# Nanobody mutants against an ANR family transcriptional regulator

Target, an ANR family transcriptional regulator: MKKLESYRDFSQHAAEMERAGAWKQAESAWEKAATVARRRENQEWAENRRLFCAHYVRYPARRPEVNHG

Starting nanobody (both chains are numbered sequentially): EVQLVESGGGLVQAGDSLRLSCTASGRTSSIRLTAWFRQAPGKEREFVSVIFLGAGITDYADSVRGRFSISADSAKNTVYLQMNSLKPEDTAVYYCAVILAGDGPAYLGYDDIMHWGQGTQVTVSS

This is the structural model for those sequences.
């Protein structure tokens, strides 16, 4: 069983969720990344990304349409 | 602590432009984002625009997209809202608000951790 325990694990998962438009899941993953971050730069990056995701959770006025050809 | 002062409001005619300013003082290095909201008489306060200062990413409510532009001058601790092609429907008190680093847990929600300015009136006559 693969555990998400490091900043790298949580931040990679958060980025995947952002690309999928899963803003609430991305926000949660960035929160965990910020919690486990050892470096201040990583903590600040994750906190900023969490706020960005939280914006789209709270104000989902228009989201890009996903097109598959 | 942070203090916010909005300025630049006024009375204009439809089609005119205005530029609002939000100048911050105090713990300005902690500001993560700055947003503009507006409240028209008898209506609830609504989101207008946001700038995420770390990445420079911006967003807009659909009703103002393409007409309003948000920008920041970090040297002056000031965020601007350029409002073009104004309509009577844009009439409102405009508020700026910020979120600071280190305030409250992330789960408190967007509006619950914002610090608000006093507002500036914008009136657009037809």
């Amino acid at each position: 069983m693969k555990k998400l325990e490091s900043y790298r694990d949580f931040s990679q998962h958060a980025a995947e969720m952002e690309r999928a438009g899963a803003w609430k899941q991305a926000e949660s993953a960035w929160e965990k990344a910020a919690t486990v971050a050892r470096r201040r730069e990583n903590q600040e990056w994750a906190e900023n990304r969490r706020l960005f995701c939280a914006h789209y959770v709270r104000y989902p006025a228009r989201r890009p349409e996903v097109n598959h050809g | 602590e942070v203090q916010l002062v909005e300025s630049g409001g006024g009375l204009v005619q439809a089609g005119d432009s205005l530029r609002l300013s939000c100048t911050a003082s105090g713990r300005t290095s902690s500001i993560r984002l700055t947003a503009w909201f507006r409240q028209a008489p008898g209506k609830e306060r609504e989101f207008v625009s946001v700038i995420f200062l770390g990445a420079g990413i911006t967003d807009y409510a659909d009703s103002v997209r393409g007409r309003f532009s948000i920008s920041a001058d970090s040297a002056k601790n000031t965020v601007y809202l350029q409002m073009n092609s104004l309509k009577p429907e844009d009439t409102a008190v405009y508020y700026c608000a910020v979120i600071l680093a280190g305030d409250g847990p992330a789960y408190l929600g967007y509006d619950d951790i914002m610090h608000w300015g006093q507002g500036t009136q914008v009136t657009v006559s037809s």

Nothing was measured at the bench, so every structure and every effect on binding here is a model's prediction.

## CDR3 and CDR2 near the target's Glu31 and His55

Entry A106E/Y110H — predicted effect: strongly unfavorable for binding, relative to the starting design. In the binder's CDR3, Ala106 had rested against the target's Glu31, and Tyr110 had lain across the target's Ala54, His55, Arg58 and Tyr59. The mutant could not be placed reliably on the target. Glutamate may have been repelled by Glu31, and histidine may have covered less of the tyrosine's patch, but the two effects could not be separated.

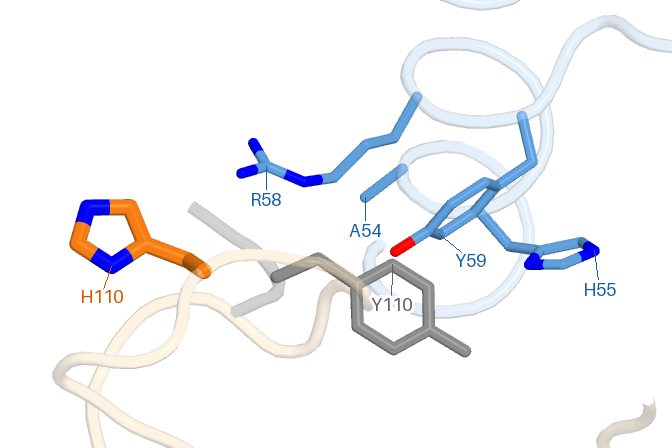
Y110H laid onto the earlier pose by the target's Ala54, His55, Arg58 and Tyr59, with the old side chain gray, the new one orange and target residues blue. Here and below, any dashes link polar atoms that lie close in one sampled model; only those that persist from model to model count as bonds in the text.

Following A106P, the complex was predicted to be less stable. The alanine's contact with the target's Glu31 gave way to an uncertain binding mode. Proline restricts the backbone and removes an amide hydrogen, so it may have disturbed the shape of CDR3.

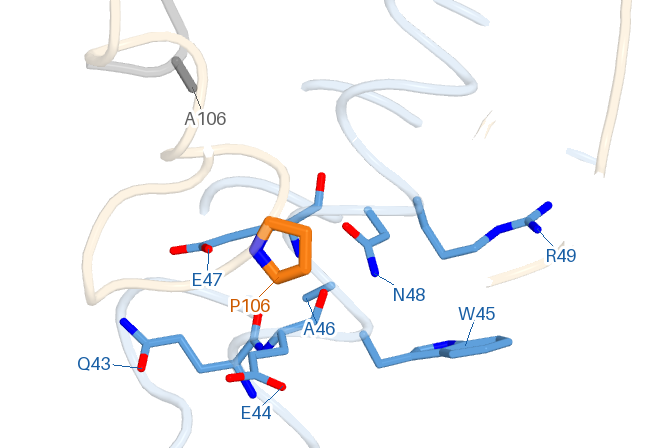
A106P laid onto the earlier pose, with target residues Gln43 through Arg49.

The modeled complex suggested that D59S/Y107D, versus the starting design, greatly loosened binding. Asp59 in the binder's CDR2 had hydrogen-bonded to the target's His55 and sat against both His55 and Tyr56, while Tyr107 in CDR3 had only grazed the target's Glu31. No dependable pose emerged. The shorter, uncharged serine may have failed to replace the aspartate's bond, though a new acid near Glu31 could also have contributed.

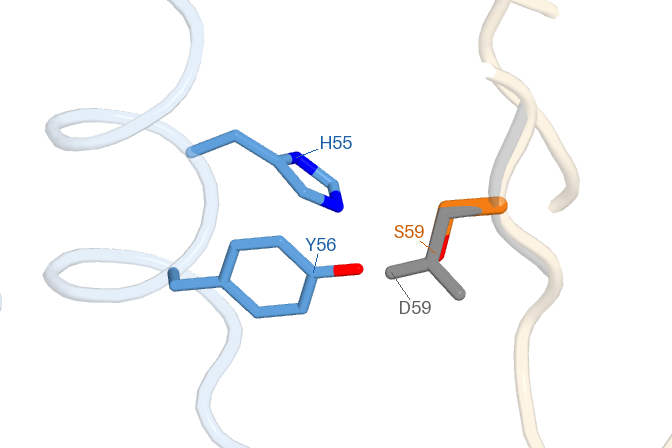
D59S laid onto the earlier pose, with the target's His55 and Tyr56.

## The CDR2 tip, CDR3 and the target helix around Asn48

The predicted outcome of G54I/A55I was a gain in binding, and this mutant became the working design. Neither small residue at the tip of the binder's CDR2 had held a lasting contact. Ile54 now lay against the target's Asn48, and Ile55 against its Trp45, Arg49 and Phe52. The branched hydrocarbon side chains probably buried exposed helix surface, which here included aromatic rings and the aliphatic stem of an arginine.

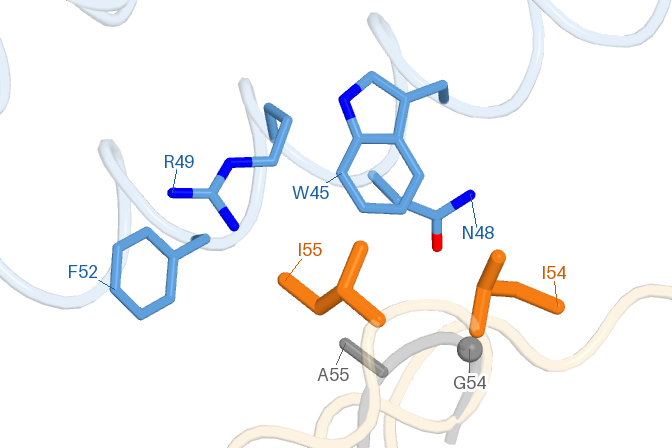
G54I/A55I with the target's Trp45, Asn48, Arg49 and Phe52.

Entry G102R/Y107E — predicted effect: favorable for binding. Both CDR3 mutations were carried forward. Neither old residue had a persistent contact in the working design; Arg102 now brushed the target's Gln43 and Glu47, while Glu107 stayed clear. Elsewhere in the binder, Ile54 reached the target's Trp45, and both Ile54 and CDR1's Arg32 gained backbone hydrogen bonds with the target's Asn48, although Arg32 left Leu51. A positive charge near Glu47 may have helped, but so light a touch suggested that some of the benefit came indirectly.

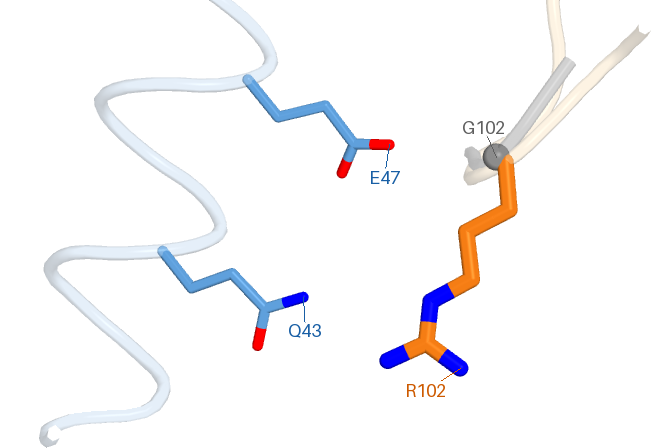
G102R with the target's Gln43 and Glu47.

Following I55G/R102G, the complex was predicted to be far less stable than that of the working design. The binder's Ile55 had by then been nestled among the target's Trp45, Asn48, Arg49 and Phe52, with a backbone hydrogen bond to Asn48, whereas Arg102 had merely skimmed Gln43 and Glu47. The model found no convincing arrangement for the mutant. Stripping the side chain from position 55 seemed the likelier cause, though it was not tested alone.

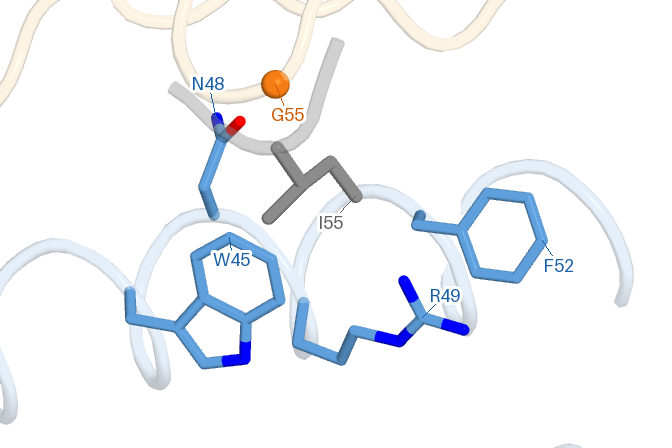
I55G laid onto the earlier pose, with the target's Trp45, Asn48, Arg49 and Phe52.

## CDR2 beside the target's Phe52, and the length of CDR3

The modeled complex suggested that I57S/P105A, versus the working design, tightened binding, and both mutations were kept. Serine at CDR2 position 57 still touched the target's Phe52, as isoleucine had. CDR3 position 105 made no regular contact as either proline or alanine. The target's Arg62 gained a salt bridge with the binder's Asp59 and a backbone hydrogen bond with the binder's Tyr60. A smaller residue at 57 or a freer CDR3 may have let the binder settle differently.

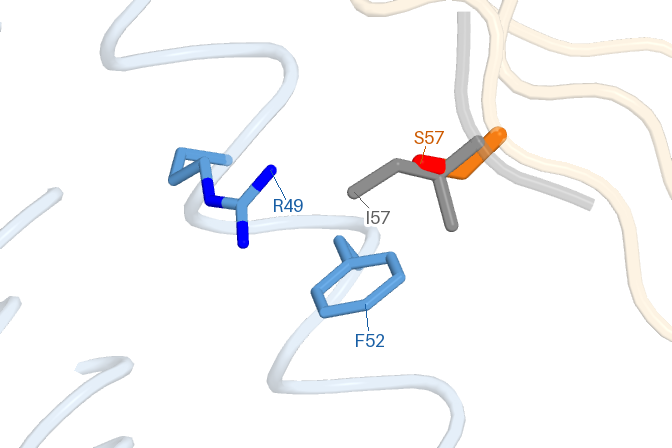
I57S with the target's Arg49 and Phe52.

The predicted outcome of I55V/S57L was a loss of binding. The binder's Val55 kept the contacts with the target's Trp45, Asn48 and Arg49, including the backbone hydrogen bond, but no longer reached Phe52. Leu57 touched that ring just as serine had, and the binder's Asp111 lost its contact with the target's Arg58. Valine, one carbon short of isoleucine, may have underfilled the site, with the added bulk at 57 failing to compensate.

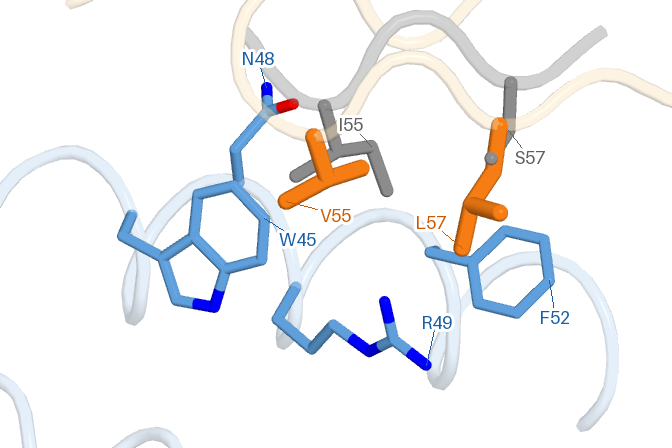
I55V/S57L with the target's Trp45, Asn48, Arg49 and Phe52.

Entry M114K — predicted effect: favorable for binding. The lysine joined the working design. Neither it nor the methionine, near the end of CDR3, engaged the target consistently. The binder's Asp59 gained a hydrogen bond and close contact with the target's Tyr56, while the bonds from Asp59 and Tyr60 to the target's Arg62 disappeared, as did the contact between the binder's Tyr110 and the target's Ala54. This mixed exchange did not clearly explain the gain.

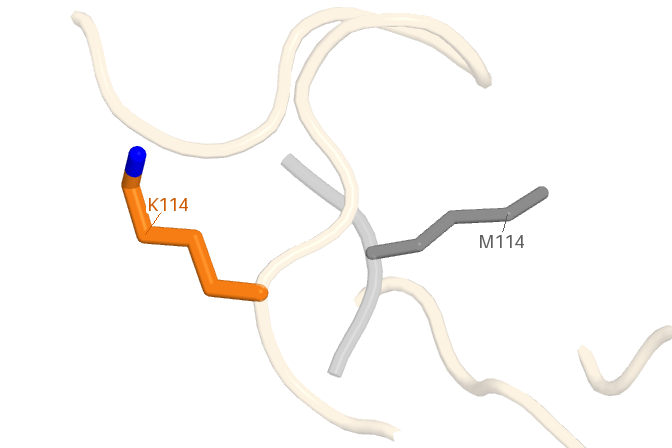
M114K, with the old binder laid onto the new pose and no target residue near enough to be drawn.

## Binder positions 54 and 55 at the target's Trp45

Following I55S/L108E, the complex was predicted to be much less stable. The binder's Ile55 had occupied the target patch from Trp45 to Phe52, and Leu108 in CDR3 had formed a backbone hydrogen bond with the target's Arg50. The mutant's position on the target was unresolved. A small, polar serine would bury little of that patch, and glutamate at 108 might have altered the loop despite offering a charge complementary to Arg50.

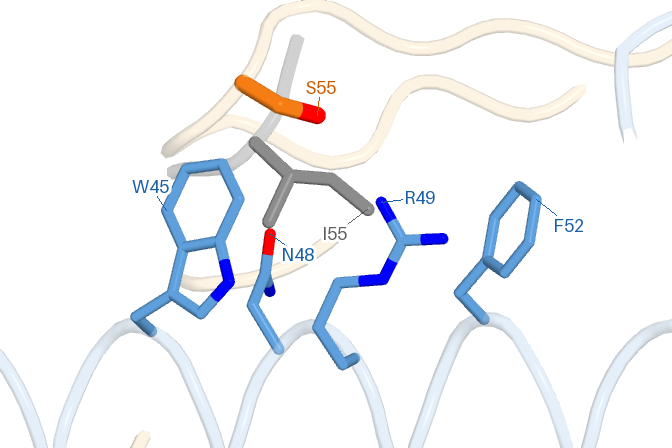
I55S laid onto the earlier pose, with the target's Trp45, Asn48, Arg49 and Phe52.

The modeled complex suggested that I54G/I55E, versus the working design, loosened binding sharply. Gly54 kept none of the isoleucine's contacts with the target's Trp45 and Asn48, and Glu55 traded its predecessor's broad contacts for a salt bridge with the target's Arg49. The binder shifted: its Arg32 lost the backbone bond with Asn48, and its Leu33 and Phe52 came off the target's Leu51. An ion pair apparently could not replace the nonpolar surface of the isoleucines.

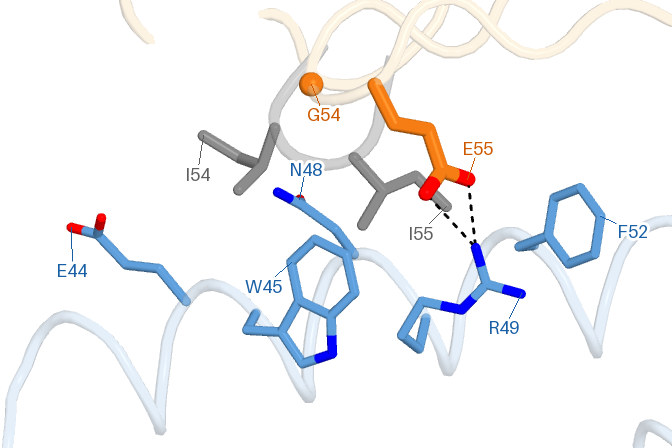
I54G/I55E with the target's Glu44, Trp45, Asn48, Arg49 and Phe52.

The predicted outcome of I54H was a large loss of binding. The binder's Ile54 had leaned on the target's Trp45 and Asn48 and made a backbone hydrogen bond to the latter, but histidine held no stable contact. The pose moved, again breaking the bond from the binder's Arg32 to Asn48 and pulling its Leu33 and Phe52 off the target's Leu51. This single mutation showed that position 54 mattered in its own right. A flat, polar ring probably fitted poorly where the branched aliphatic chain had sat.

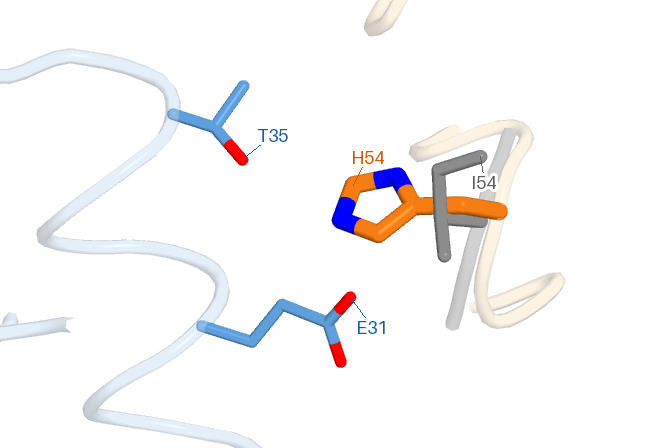
I54H, with the old binder laid onto the new pose and the target's Glu31 and Thr35 drawn.

## The target's Leu51 and the neighboring helix surface

Entry I99M — predicted effect: unfavorable for binding. Methionine at this CDR3 position touched the target's Leu51, as isoleucine had. The binder's Arg32 exchanged its salt bridge with the target's Glu44 for simple contact with Glu44 and Leu51, and its Leu53 gained a backbone hydrogen bond with the target's Asn48. The binder's Tyr110 also came away from the target's Arg58. The longer, more flexible side chain may have changed how the neighboring loops were seated.

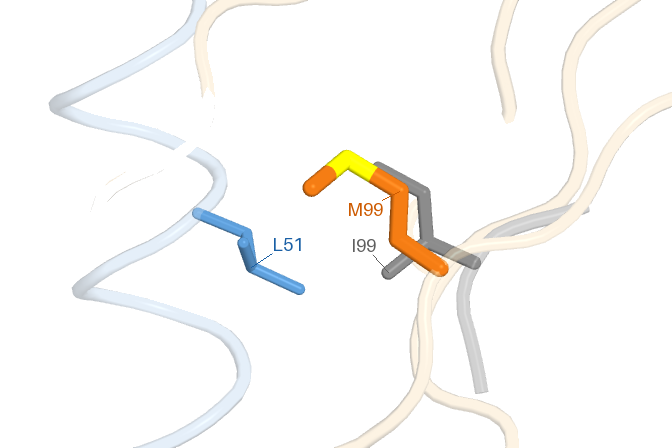
I99M with the target's Leu51.

Following I55H/D111N, the complex was predicted to be far less stable. The binder's Ile55 had fitted against the target's Trp45, Asn48, Arg49 and Phe52, while Asp111 in CDR3 had only a marginal contact with Arg58. The mutant yielded no trustworthy pose. Histidine's polarity and shape may have suited the isoleucine's site poorly, although losing the negative charge near Arg58 could have added to the cost.

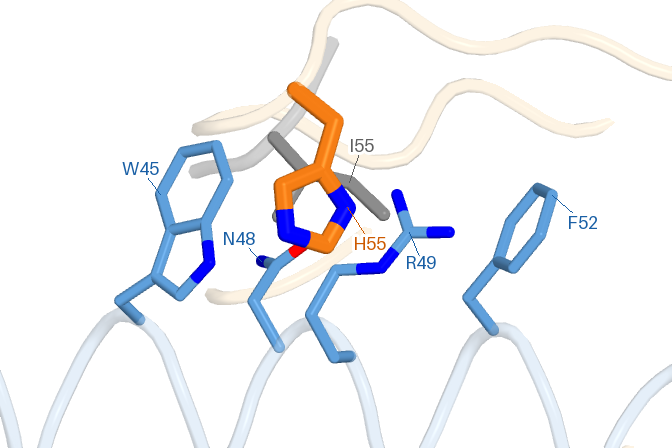
I55H laid onto the earlier pose, with the target's Trp45, Asn48, Arg49 and Phe52.

The modeled complex suggested that L33V/I99L, versus the working design, loosened binding. Both original binder residues had touched the target's Leu51. Val33 in CDR1 still did, but Leu99 did not. The binder's framework Phe47 picked up the target's Arg62, while its Tyr110 again lost Arg58. Together with the methionine result, this hinted that isoleucine's shape mattered at 99, though Val33 may have shared responsibility.

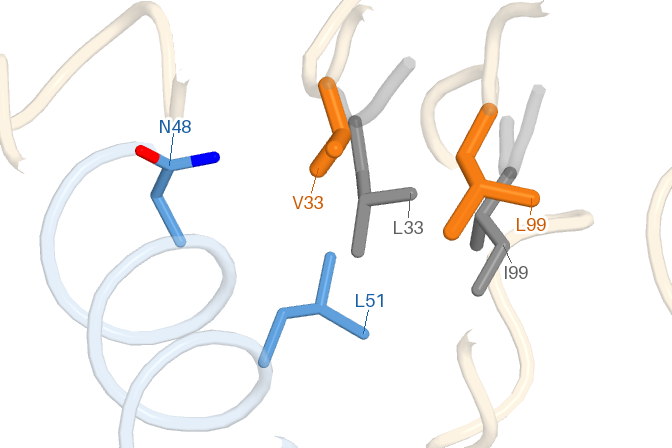
L33V/I99L with the target's Asn48 and Leu51.

The predicted outcome of I54L/E107Y was a large loss of binding. The binder's Leu54 retained the contact and backbone bond with the target's Asn48 but met Glu44 in place of Trp45. Glu107 had grazed the target's Arg50, and the restored tyrosine grazed both Arg50 and Leu51. The binder's Phe47 moved from the target's Tyr59 to Arg62, and its Tyr110 lost Arg58. Giving up the tryptophan contact or the acid near Arg50 could each have hurt, but these modest changes did not fully explain the size of the loss.

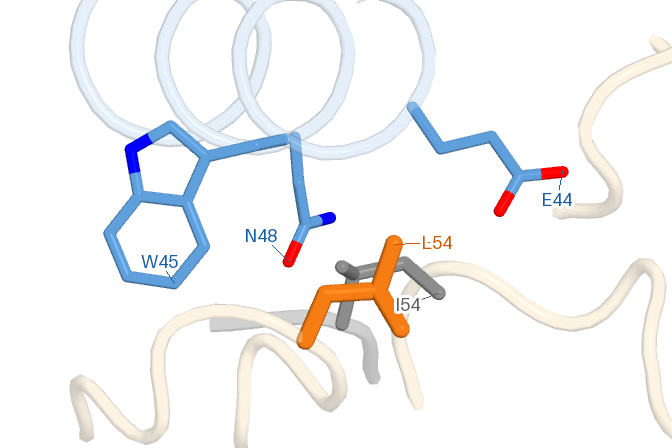
I54L with the target's Glu44, Trp45 and Asn48.

## The whole interface

The best design overall carried G54I/A55I/I57S/G102R/P105A/Y107E/M114K. It was predicted to bind far better than the starting nanobody, with a confidently modeled interface.

Final design: EVQLVESGGGLVQAGDSLRLSCTASGRTSSIRLTAWFRQAPGKEREFVSVIFLIIGSTDYADSVRGRFSISADSAKNTVYLQMNSLKPEDTAVYYCAVILARDGAAELGYDDIKHWGQGTQVTVSS

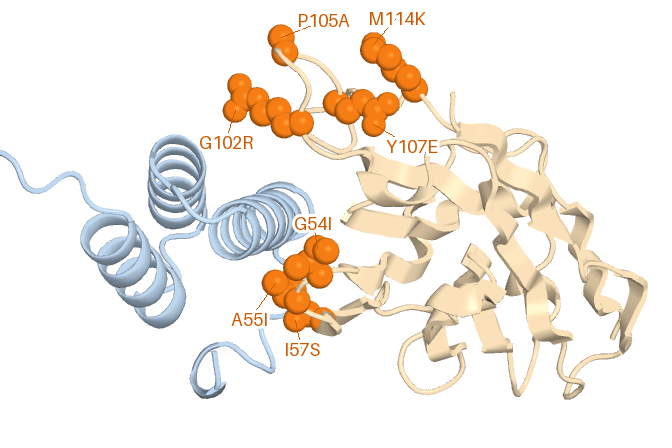
The final complex, with the target pale blue, the binder pale orange and side chains that differ from the start as orange spheres.

The predictions favored a binder that covered the target's helical surface from Glu44 to Arg58, along with the adjoining Tyr59. Isoleucines at binder positions 54 and 55 supplied nonpolar contact with the target's Trp45, Asn48, Arg49 and Phe52, plus backbone hydrogen bonds with Asn48. The binder's Leu33, Phe52 and Ile99 formed a hydrophobic group around the target's Leu51, while a small serine sufficed at 57.

Polar and aromatic residues flanked that core. The binder's Arg32 formed salt bridges with the target's Glu44 and Glu47 and a backbone bond with Asn48, and its Leu108 made a backbone bond with Arg50. Its Asp59 hydrogen-bonded to the target's His55 and Tyr56. The rings of its Phe47 and Tyr110 covered the target's His55 and Tyr59, with Tyr110 also bonding to His55 and reaching Arg58. Lysine was favored at binder position 114, for reasons that remained unclear.

The predictions argued most directly against histidine at binder position 54, methionine at 99 and proline at 106, each tested alone. Paired mutations also cautioned against shrinking the isoleucines at 54 and 55 or making them polar, and against replacing Asp59 or Tyr110. Even mutants with conservative swaps of isoleucine for valine or leucine fared worse, suggesting that this target rewarded side-chain shape as well as hydrophobicity.